The target is the BppU N-terminal domain-containing protein from Veillonella, and its site asks for several chemistries at once. An exposed strand offers backbone groups that want partners, greasy side chains lie beside it, an acidic loop carrying a tyrosine borders one side, and a polar turn closes the far end. A binder has to pair with the strand, cover the grease and answer the charges in a single pose. Everything here, structures and outcomes alike, is computed, not measured, and whether any of these designs really binds is unknown.

Target sequence: MAKKGKSHAAEYDFTLDQGSDYRFQLEIYNSDDTPKDITKNTYVCKIRRDAEDEEVLTEAVATIISNNIVEFHFRDEDTGNIDTDGLNYQELTEATYDILQITPDGEVTRLVNGFCSVSPGISYH

Starting binder, a 92-residue minibinder: MDRRRYEEEFRRNLRRASRILREEAKEYNDDDVSVREELKINIEKDRYSIRIYIDRRDDDGGISRRFIEFFVSMNEDGDLIILRSDEGEEEQ

Modelled complex:
């Protein structure tokens, strides 16, 4: 049975270099293109081997840096600690992630999803 | 253009842009450069933009920014369509 209708989440793919910091930002707007006040929301960004896997490979630190901007930071210690034990590098070439927005009322919205590739850190072997 | 080809081309363009800017950043001292990505989303519309930057500190302490930005729409079937892409440089 073919899937109909994709989530309205934005799609973006990125690469993490093991042992390096990585940052990106979401800038969020209302339907009339005015900045949306997000300061009371919570944001979550987790990376998994695939969408059905309960194991989280790593999680970004989310920081609201202005009224309508949240930054996700994968710290160098977290990217360096991604568990590749039991996997070869070729099997971990495309992990998945999403970004969830959680309102004070507990309403959850997926804003972004995509793939994350993990590149091995040569200096930390 | 079928749906699968749109999605493959879209992902390829984003990965290429990110790679180009990250390779450019390696030509500078870490203290003088940063690479960032930013998504601008409208929560009630099926469109967004993705901007990838390199910021550099120049000799006079100012910040210059080079960017590649894609403007994306999602149609009723969920296909991602790149409406336009811009490249540029600006002072911060």
């Amino acid at each position: 049975m073919a899937k109909k209708g994709k989530s309205h989440a934005a799609e973006y793919d990125f690469t993490l270099d093991q042992g390096s910091d990585y940052r990106f930002q979401l800038e969020i707007y209302n339907s009339d293109d005015t900045p949306k006040d997000i300061t009371k929301n919570t944001y979550v960004c987790k990376i998994r081997r695939d969408a059905e896997d309960e194991e989280v490979l790593t999680e970004a630190v989310a920081t609201i840096i202005s009224n309508n901007i949240v930054e996700f930071h994968f710290r160098d210690e977290d990217t360096g600690n991604i568990d590749t034990d039991g996997l070869n590098y070729q099997e971990l070439t495309e992990a998945t992630y999403d970004i969830l927005q959680i309102t004070p009322d507990g309403e959850v919205t997926r804003l972004v999803n995509g793939f994350c590739s993990v590149s091995p850190g040569i200096s930390y072997h | 253009m079928d749906r699968r080809r749109y999605e493959e081309e879209f992902r390829r363009n984003l990965r290429r842009a990110s790679r180009i800017l990250r390779e450019e950043a390696k030509e500078y001292n870490d203290d003088d450069v940063s690479v960032r990505e930013e998504l601008k989303i409208n929560i009630e519309k099926d469109r967004y933009s993705i901007r990838i930057y390199i910021d550099r500190r120049d000799d006079d302490g100012g910040i210059s920014r080079r960017f590649i930005e894609f403007f994306v729409s999602m149609n009723e079937d969920g296909d991602l369509i790149i409406l336009r892409s811009d490249e540029g440089e600006e002072e911060q």

In the starting model, the binder's strand 1 (residues 36 to 42) pairs with the target strand running through Q25, E27 and Y29. Helix 1 sets arginines against the target's acidic E11, D13 and E94. The loop at binder residues 43 to 46 meets the turn around the target's S31 and D33. This design is the first baseline.

### Round 1: L14M and R15H

Both substitutions sit on helix 1. L14 grazes the target's E11 and Y12, while R15 forms salt bridges with D13 and E94. The interaction between the target and the double variant is predicted to be essentially unaffected, so the baseline stands. M14 now rests against Y12, but H15 only skims D13, F14 and T15. The gain in greasy contact may offset the lost charge pairing.

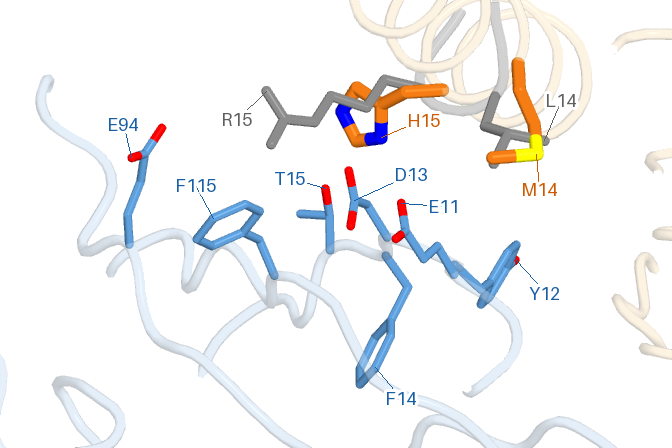
Close-up of L14M and R15H, with the old side chains gray, the new ones orange, and target residues including E11, Y12, D13 and E94 blue. Only one of the repeated predictions is pictured each time, with dashes for its possible hydrogen bonds; a bond that most other predictions lack is treated as absent in the text.

### Round 2: R3D and Y48L

R3, on helix 1, lies near the target's K6, an unfavorable pairing of like charges. Y48, on strand 2, covers A10 and hydrogen-bonds to the backbone of E11. Against the running best, this variant loses on predicted affinity by a large margin, and the baseline stays. The model gives no reliable pose, so the new contacts are unknown. Leucine cannot replace tyrosine's hydrogen bond, which may contribute, but the two changes are not separated.

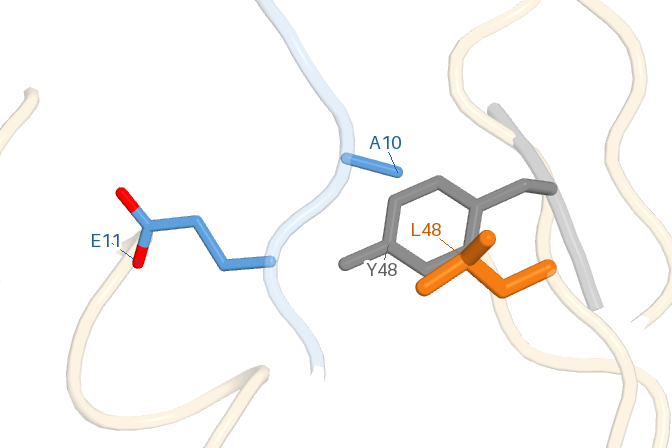
Close-up of Y48L, with the target's A10 and E11.

### Round 3: R15Y and R22L

Helix 1 changes twice again. R15 holds its salt bridges to the target's D13 and E94, and R22 lies against Y22. For binding to the target, the pair is predicted to be plainly harmful; the baseline is kept. No trustworthy pose emerges here either. Both substitutions remove positive charge facing an acidic region, a plausible cost, though neither can be blamed alone.

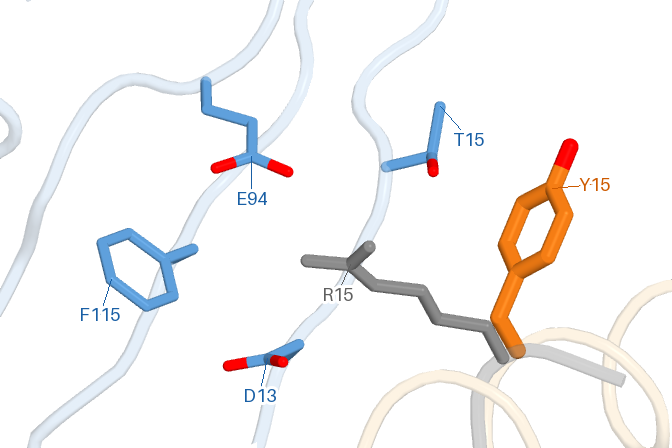
Close-up of R15Y, laid onto the earlier design's pose, with the target's D13, T15, E94 and F115.

### Round 4: I43F and M74N

I43 opens the loop after strand 1, where its backbone pairs with Y29 and its side chain covers part of the target's K36. M74, on strand 3, skims H8 and A9. Scoring I43F with M74N suggests plainly poorer binding to the target, and the baseline remains. The new contacts cannot be read with confidence. Phenylalanine's extra bulk may be hard to fit at 43, but the pair leaves that open.

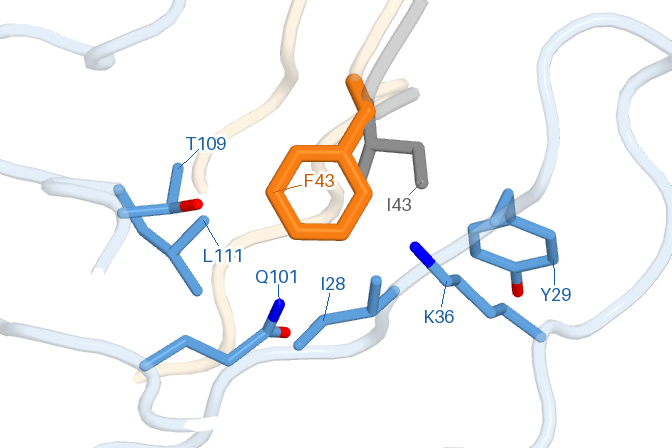
Close-up of I43F, with target residues including Y29, K36 and L111.

### Round 5: L39M and I50V

L39 is in the middle of strand 1, against the target's Y12, L26 and V112, with its backbone paired to Q25 and E27. I50, on strand 2, also touches Y12. Now, when it comes to L39M with I50V, predicted binding to the target gets plainly better, and both are carried forward. M39 keeps the old contacts and adds A10 and F24; V50 still meets Y12. Methionine's longer, flexible chain probably covers more of the greasy surface, though I50V may share the credit.

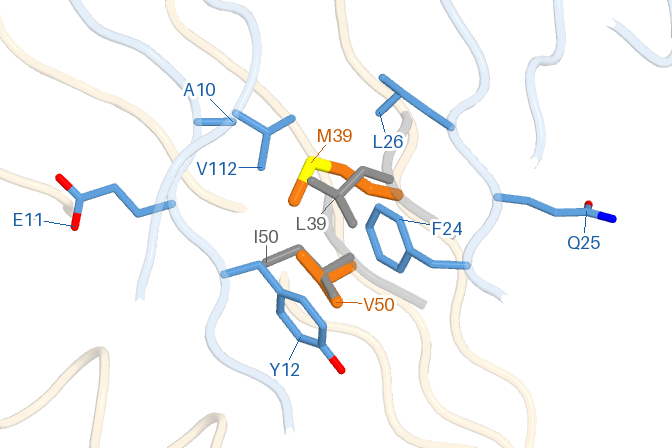
Close-up of L39M and I50V, with target residues including A10, Y12, F24, L26 and V112.

### Round 6: E37G

E37 lies near the start of strand 1. It hydrogen-bonds to the target's Y12 and Y22, rests on both rings, and pairs through its backbone with Q25. Put simply, E37G is predicted to make this binder stick to the target much more tightly, and it joins the baseline. The pose shifts: G37 pairs through its backbone with both R23 and Q25, and R22 now reaches T15. N42 gives up hydrogen bonds to N30 and D33. Removing a bulky charged side chain may let the strands sit together better.

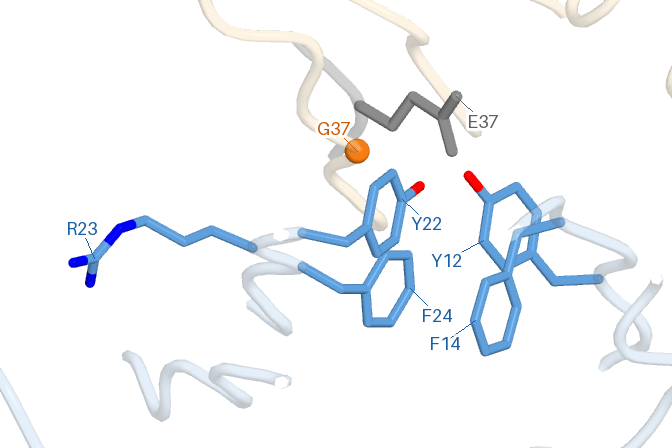
Close-up of E37G, with the target's Y12, F14, Y22, R23 and F24.

### Round 7: R36E and N42M

These substitutions fall at the two ends of strand 1. R36 lies along the target's R23 despite the shared charge, and N42 touches Y29. The interaction between the target and this variant suffers badly in the prediction, so the baseline holds. The binder lands in a different pose, where neither new residue keeps a steady contact. R36E should have eased a repulsion, so local charge does not explain the result.

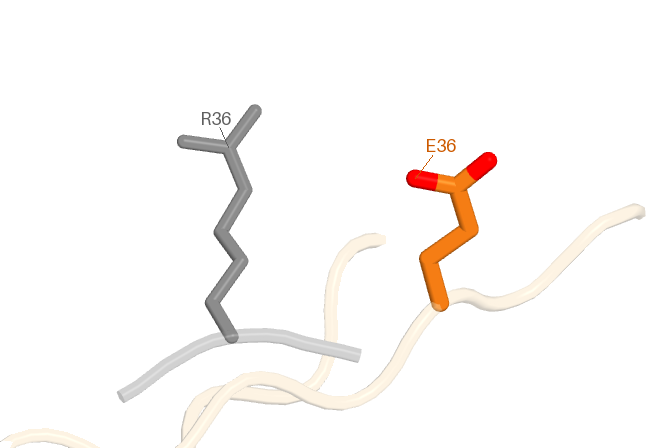
Close-up of R36E, with the old binder laid onto the new pose and no target residue close enough to be drawn.

### Round 8: R11M and E44D

On helix 1, R11 forms salt bridges with the target's E11 and D13 and covers F115. In the loop, E44 pairs with K6 and hydrogen-bonds to S31. Against the running best, the variant loses heavily on predicted affinity and is set aside. M11 touches only Y12 and D13, while D44 keeps S31 but not K6. Uncharged methionine cannot form a salt bridge, and aspartate is shorter than glutamate; either could matter.

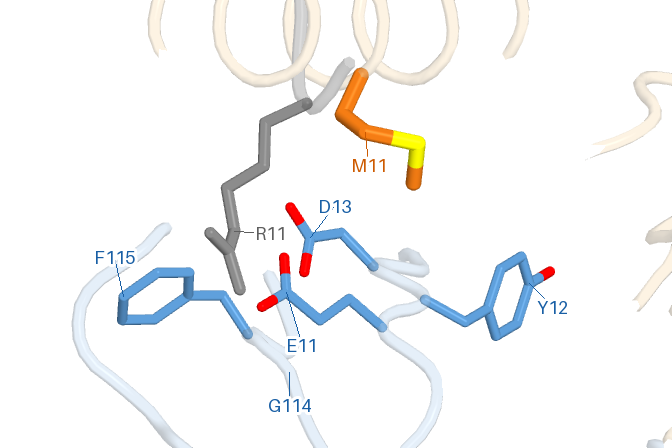
Close-up of R11M, with the target's E11, Y12, D13, G114 and F115.

### Round 9: E7M and R36L

E7, on helix 1, sits near the target's like-charged E11, and R36 again lies along R23. For binding to the target, this pair is predicted to be very harmful, leaving the baseline unchanged. M7 just brushes E11, L36 rests on R23 and Q25, and the binder's F10 loses its contact with E11. Both substitutions remove a like-charge neighbor, so the contacts do not account for so large a loss.

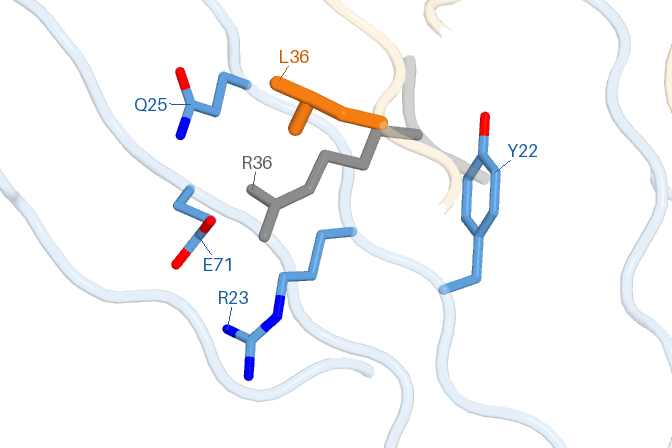
Close-up of R36L, with the target's Y22, R23, Q25 and E71.

### Round 10: L14I and D77Q

L14 now rests on the target's Y12, whereas D77, in a loop, has no steady contact. Scoring L14I with D77Q suggests plainly better binding to the target, and both enter the baseline. I14 covers Y12 and D13, while Q77 still touches nothing. N42 regains its hydrogen bond to the backbone of N30, and I41 again meets L111. The fuller contact at 14 is the likelier source of the gain, but D77Q is not tested separately.

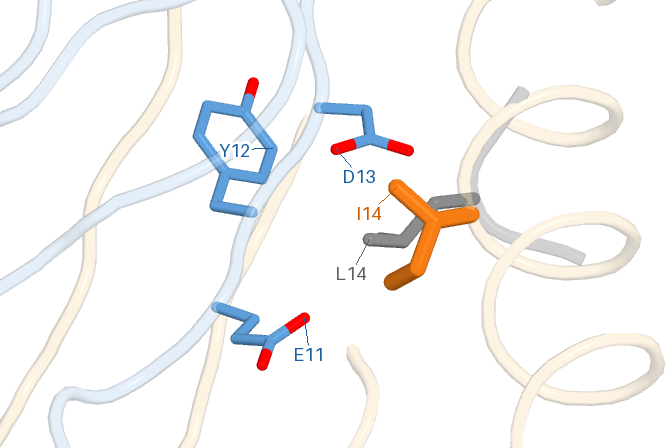
Close-up of L14I, with the target's E11, Y12 and D13.

### Round 11: R36S and I41L

Strand 1 changes at two places. R36 lies along the target's R23; I41 covers L26, I28 and L111 while its backbone pairs with E27 and Y29. Now, when it comes to R36S with I41L, predicted binding to the target gets plainly worse, and the baseline stays. S36 still touches R23, and L41 keeps its backbone pairing but only L26 among its greasy neighbors. Leucine's different shape may suit this surface less well, though R36S may also contribute.

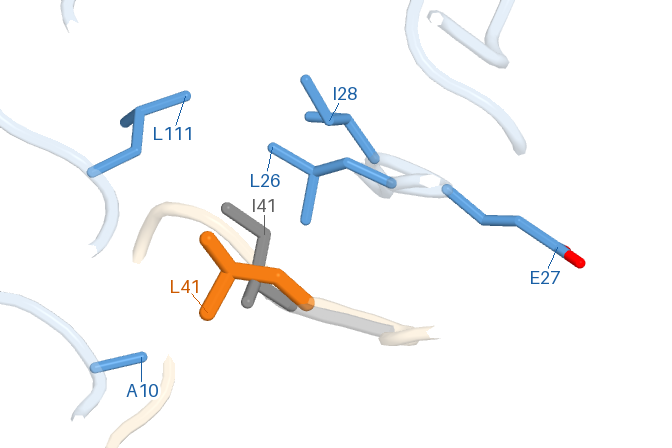
Close-up of I41L, with the target's A10, L26, E27, I28 and L111.

### Round 12: V35I

V35 is at the edge of strand 1 and only grazes the target's Y22. Put simply, V35I is predicted to make this binder stick to the target about as before, so the baseline does not change. I35 brushes R23 as well as Y22. One more carbon at such a peripheral spot probably adds too little to register.

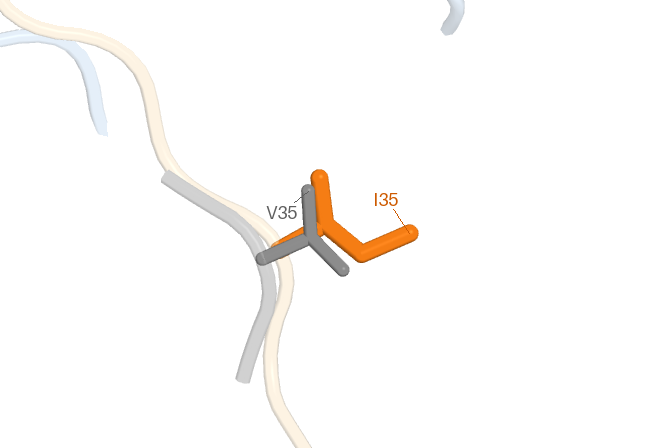
Close-up of V35I, with no target residue close enough to be drawn.

### Round 13: M74K

M74, on strand 3, rests against the target's H8. The interaction between the target and the M74K variant is essentially unaffected in the prediction, and the baseline is retained. K74 gives up H8 and hydrogen-bonds to the backbone of A9. One contact seems to replace the other at similar value.

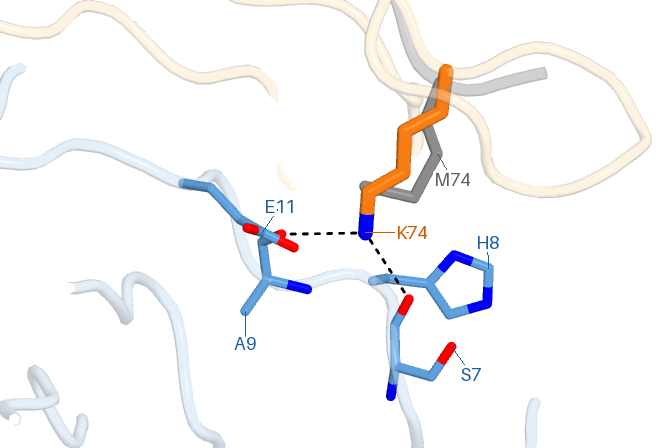
Close-up of M74K, with the target's S7, H8, A9 and E11.

### Round 14: I14G and R47F

I14 covers the target's Y12 and D13 from helix 1, and R47, on strand 2, forms a salt bridge with D33. Against the running best, the variant loses on predicted affinity by a wide margin; the baseline survives. Neither G14 nor F47 holds a steady contact, and R11 loses its salt bridge with E11. Glycine has no side chain to cover Y12, and phenylalanine has no charge to answer D33, so both losses are plausible causes.

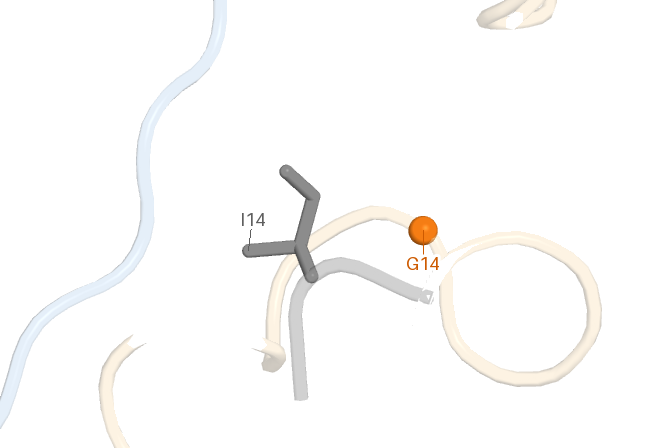
Close-up of I14G, with the old binder laid onto the new pose and no target residue close enough to be drawn.

### Round 15: E44N

E44 hydrogen-bonds to the target's S31 and rests against it. For binding to the target, E44N alone is predicted to be very harmful, and the baseline is kept. N44 merely skims K6 and S31, and neighboring K45 loses its salt bridge with D33. Asparagine is shorter and uncharged, which probably leaves the turn poorly held.

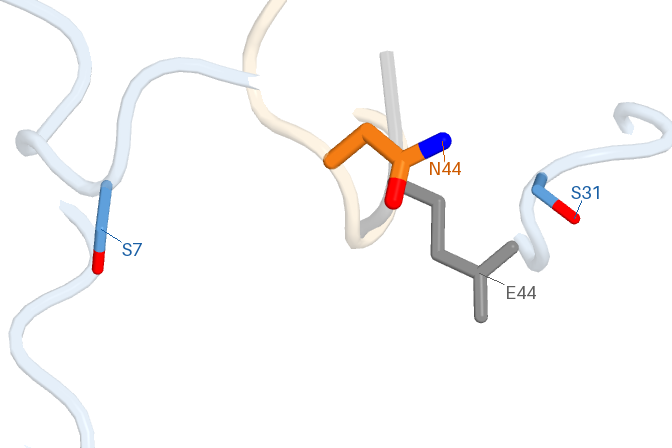
Close-up of E44N, with the target's S7 and S31.

### Round 16: E38S and M74K

E38, on strand 1, sits near the target's like-charged E27, while M74 touches H8. Scoring E38S with M74K suggests plainly poorer binding to the target, so the baseline stands. S38 only grazes F24 and Q25. K74 reaches the backbone of A9 and adds a salt bridge with E11, but I43 loses its backbone pairing with Y29. Since M74K alone changes little, suspicion falls on E38S or the combination, although the contacts at 38 do not show why.

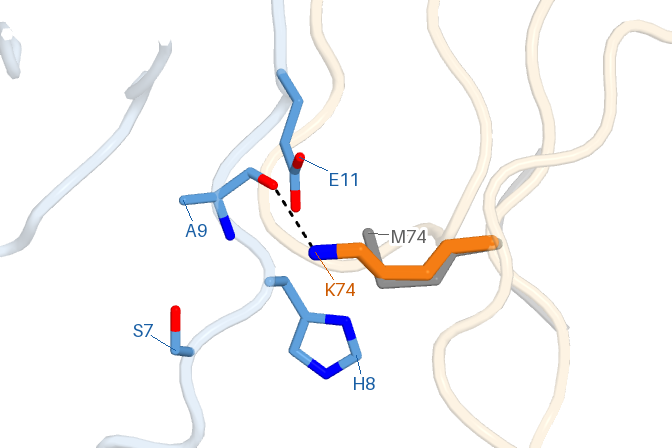
Close-up of M74K, with the target's S7, H8, A9 and E11.

### Round 17: S18D and V35I

S18, on helix 1, grazes the target's T15, and V35 skims Y22. Now, when it comes to S18D with V35I, predicted binding to the target stays about where it was, and neither is adopted. D18 hydrogen-bonds to T15. Elsewhere, K45 gains contacts with R110 and L111, while N42 loses its hold on N30 and S31. These gains and losses seem to cancel.

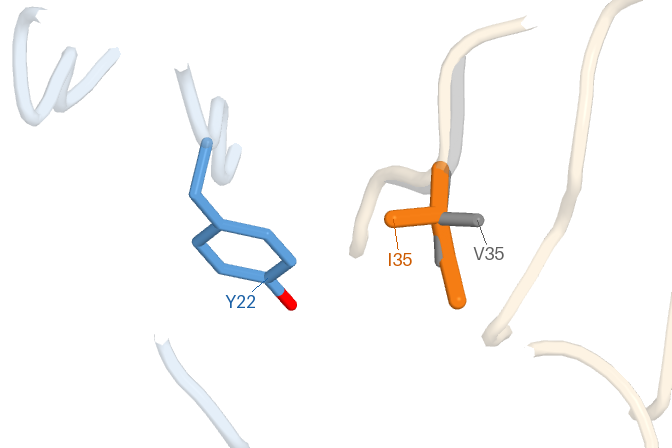
Close-up of V35I, with the target's Y22.

### Round 18: M39F and Y48V

M39 covers the target's A10, Y12, F24, L26 and V112 and pairs through its backbone with Q25 and E27. Y48 covers A10 and hydrogen-bonds to the backbone of E11. Put simply, M39F with Y48V is predicted to make this binder stick to the target much less tightly, so the baseline remains. The pose changes, and both new residues lose steady contact. A rigid ring may not fit where methionine did, and valine cannot make tyrosine's hydrogen bond; the pair does not say which matters more.

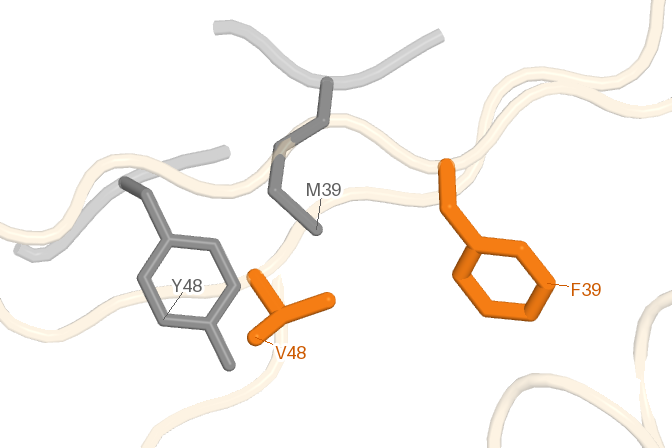
Close-up of M39F and Y48V, with the old binder laid onto the new pose and no target residue close enough to be drawn.

### Round 19: S18D

S18 is tested alone, from its glancing position beside the target's T15. The interaction between the target and the S18D variant is essentially unaffected in the prediction, and the baseline is unchanged. D18 gains a hydrogen bond to T15, but one polar contact at the rim seems to add little overall.

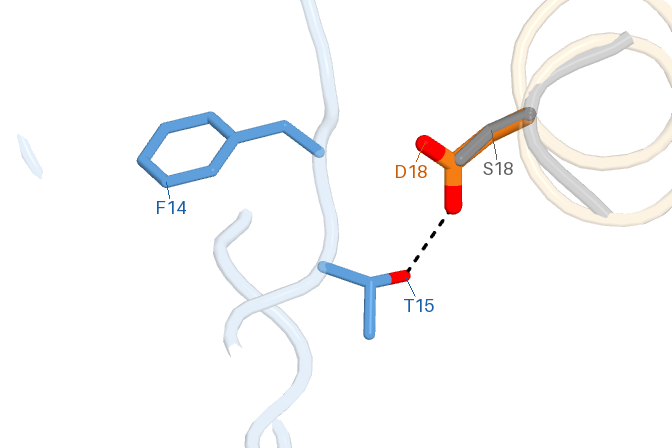
Close-up of S18D, with the target's F14 and T15.

### The final design

The best design is the baseline set in round 10. It carries L14I, E37G, L39M, I50V and D77Q, and is predicted to bind far better than the start.

Final sequence: MDRRRYEEEFRRNIRRASRILREEAKEYNDDDVSVRGEMKINIEKDRYSVRIYIDRRDDDGGISRRFIEFFVSMNEQGDLIILRSDEGEEEQ

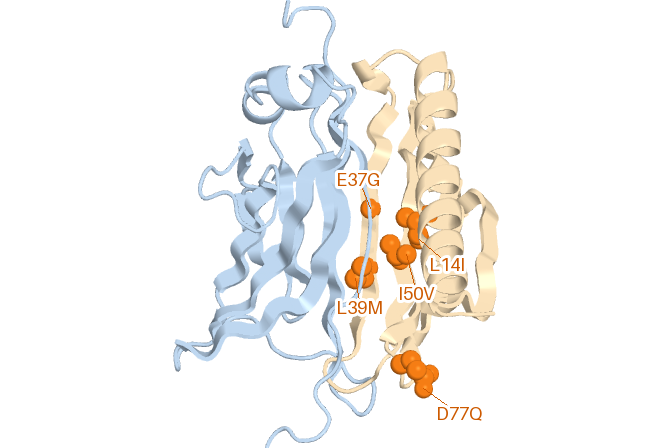
The whole final complex, target pale blue and binder pale orange, with the side chains that differ from the start as orange spheres.

### What this target wants from a binder

The predictions favor a strand that pairs cleanly with the target's R23 to Y29 stretch. Glycine at 37 has the clearest support, since it was tested alone. Position 39 favors a long, flexible, greasy side chain over the target's Y12, F24, L26 and V112, and isoleucine at 41 looks worth keeping. On helix 1, position 14 favors a branched greasy residue against Y12, while arginines at 11 and 15 suit the acidic E11, D13 and E94, though no arginine was tested alone.

At the polar turn, glutamate at 44 is well supported: asparagine fails alone, and aspartate fails alongside R11M. K45 and R47 answer D33, and Y48 reaches the backbone of E11. Every variant that replaces Y48 or R36 fares worse, but always with a second change. Positions 18, 35 and 74 tolerate the single substitutions tried, with little to gain.

The predictions advise against stripping charge from the residues that face the acidic loop, shortening E44, or forcing an aromatic ring into position 39, with the last still uncertain because Y48 changed too.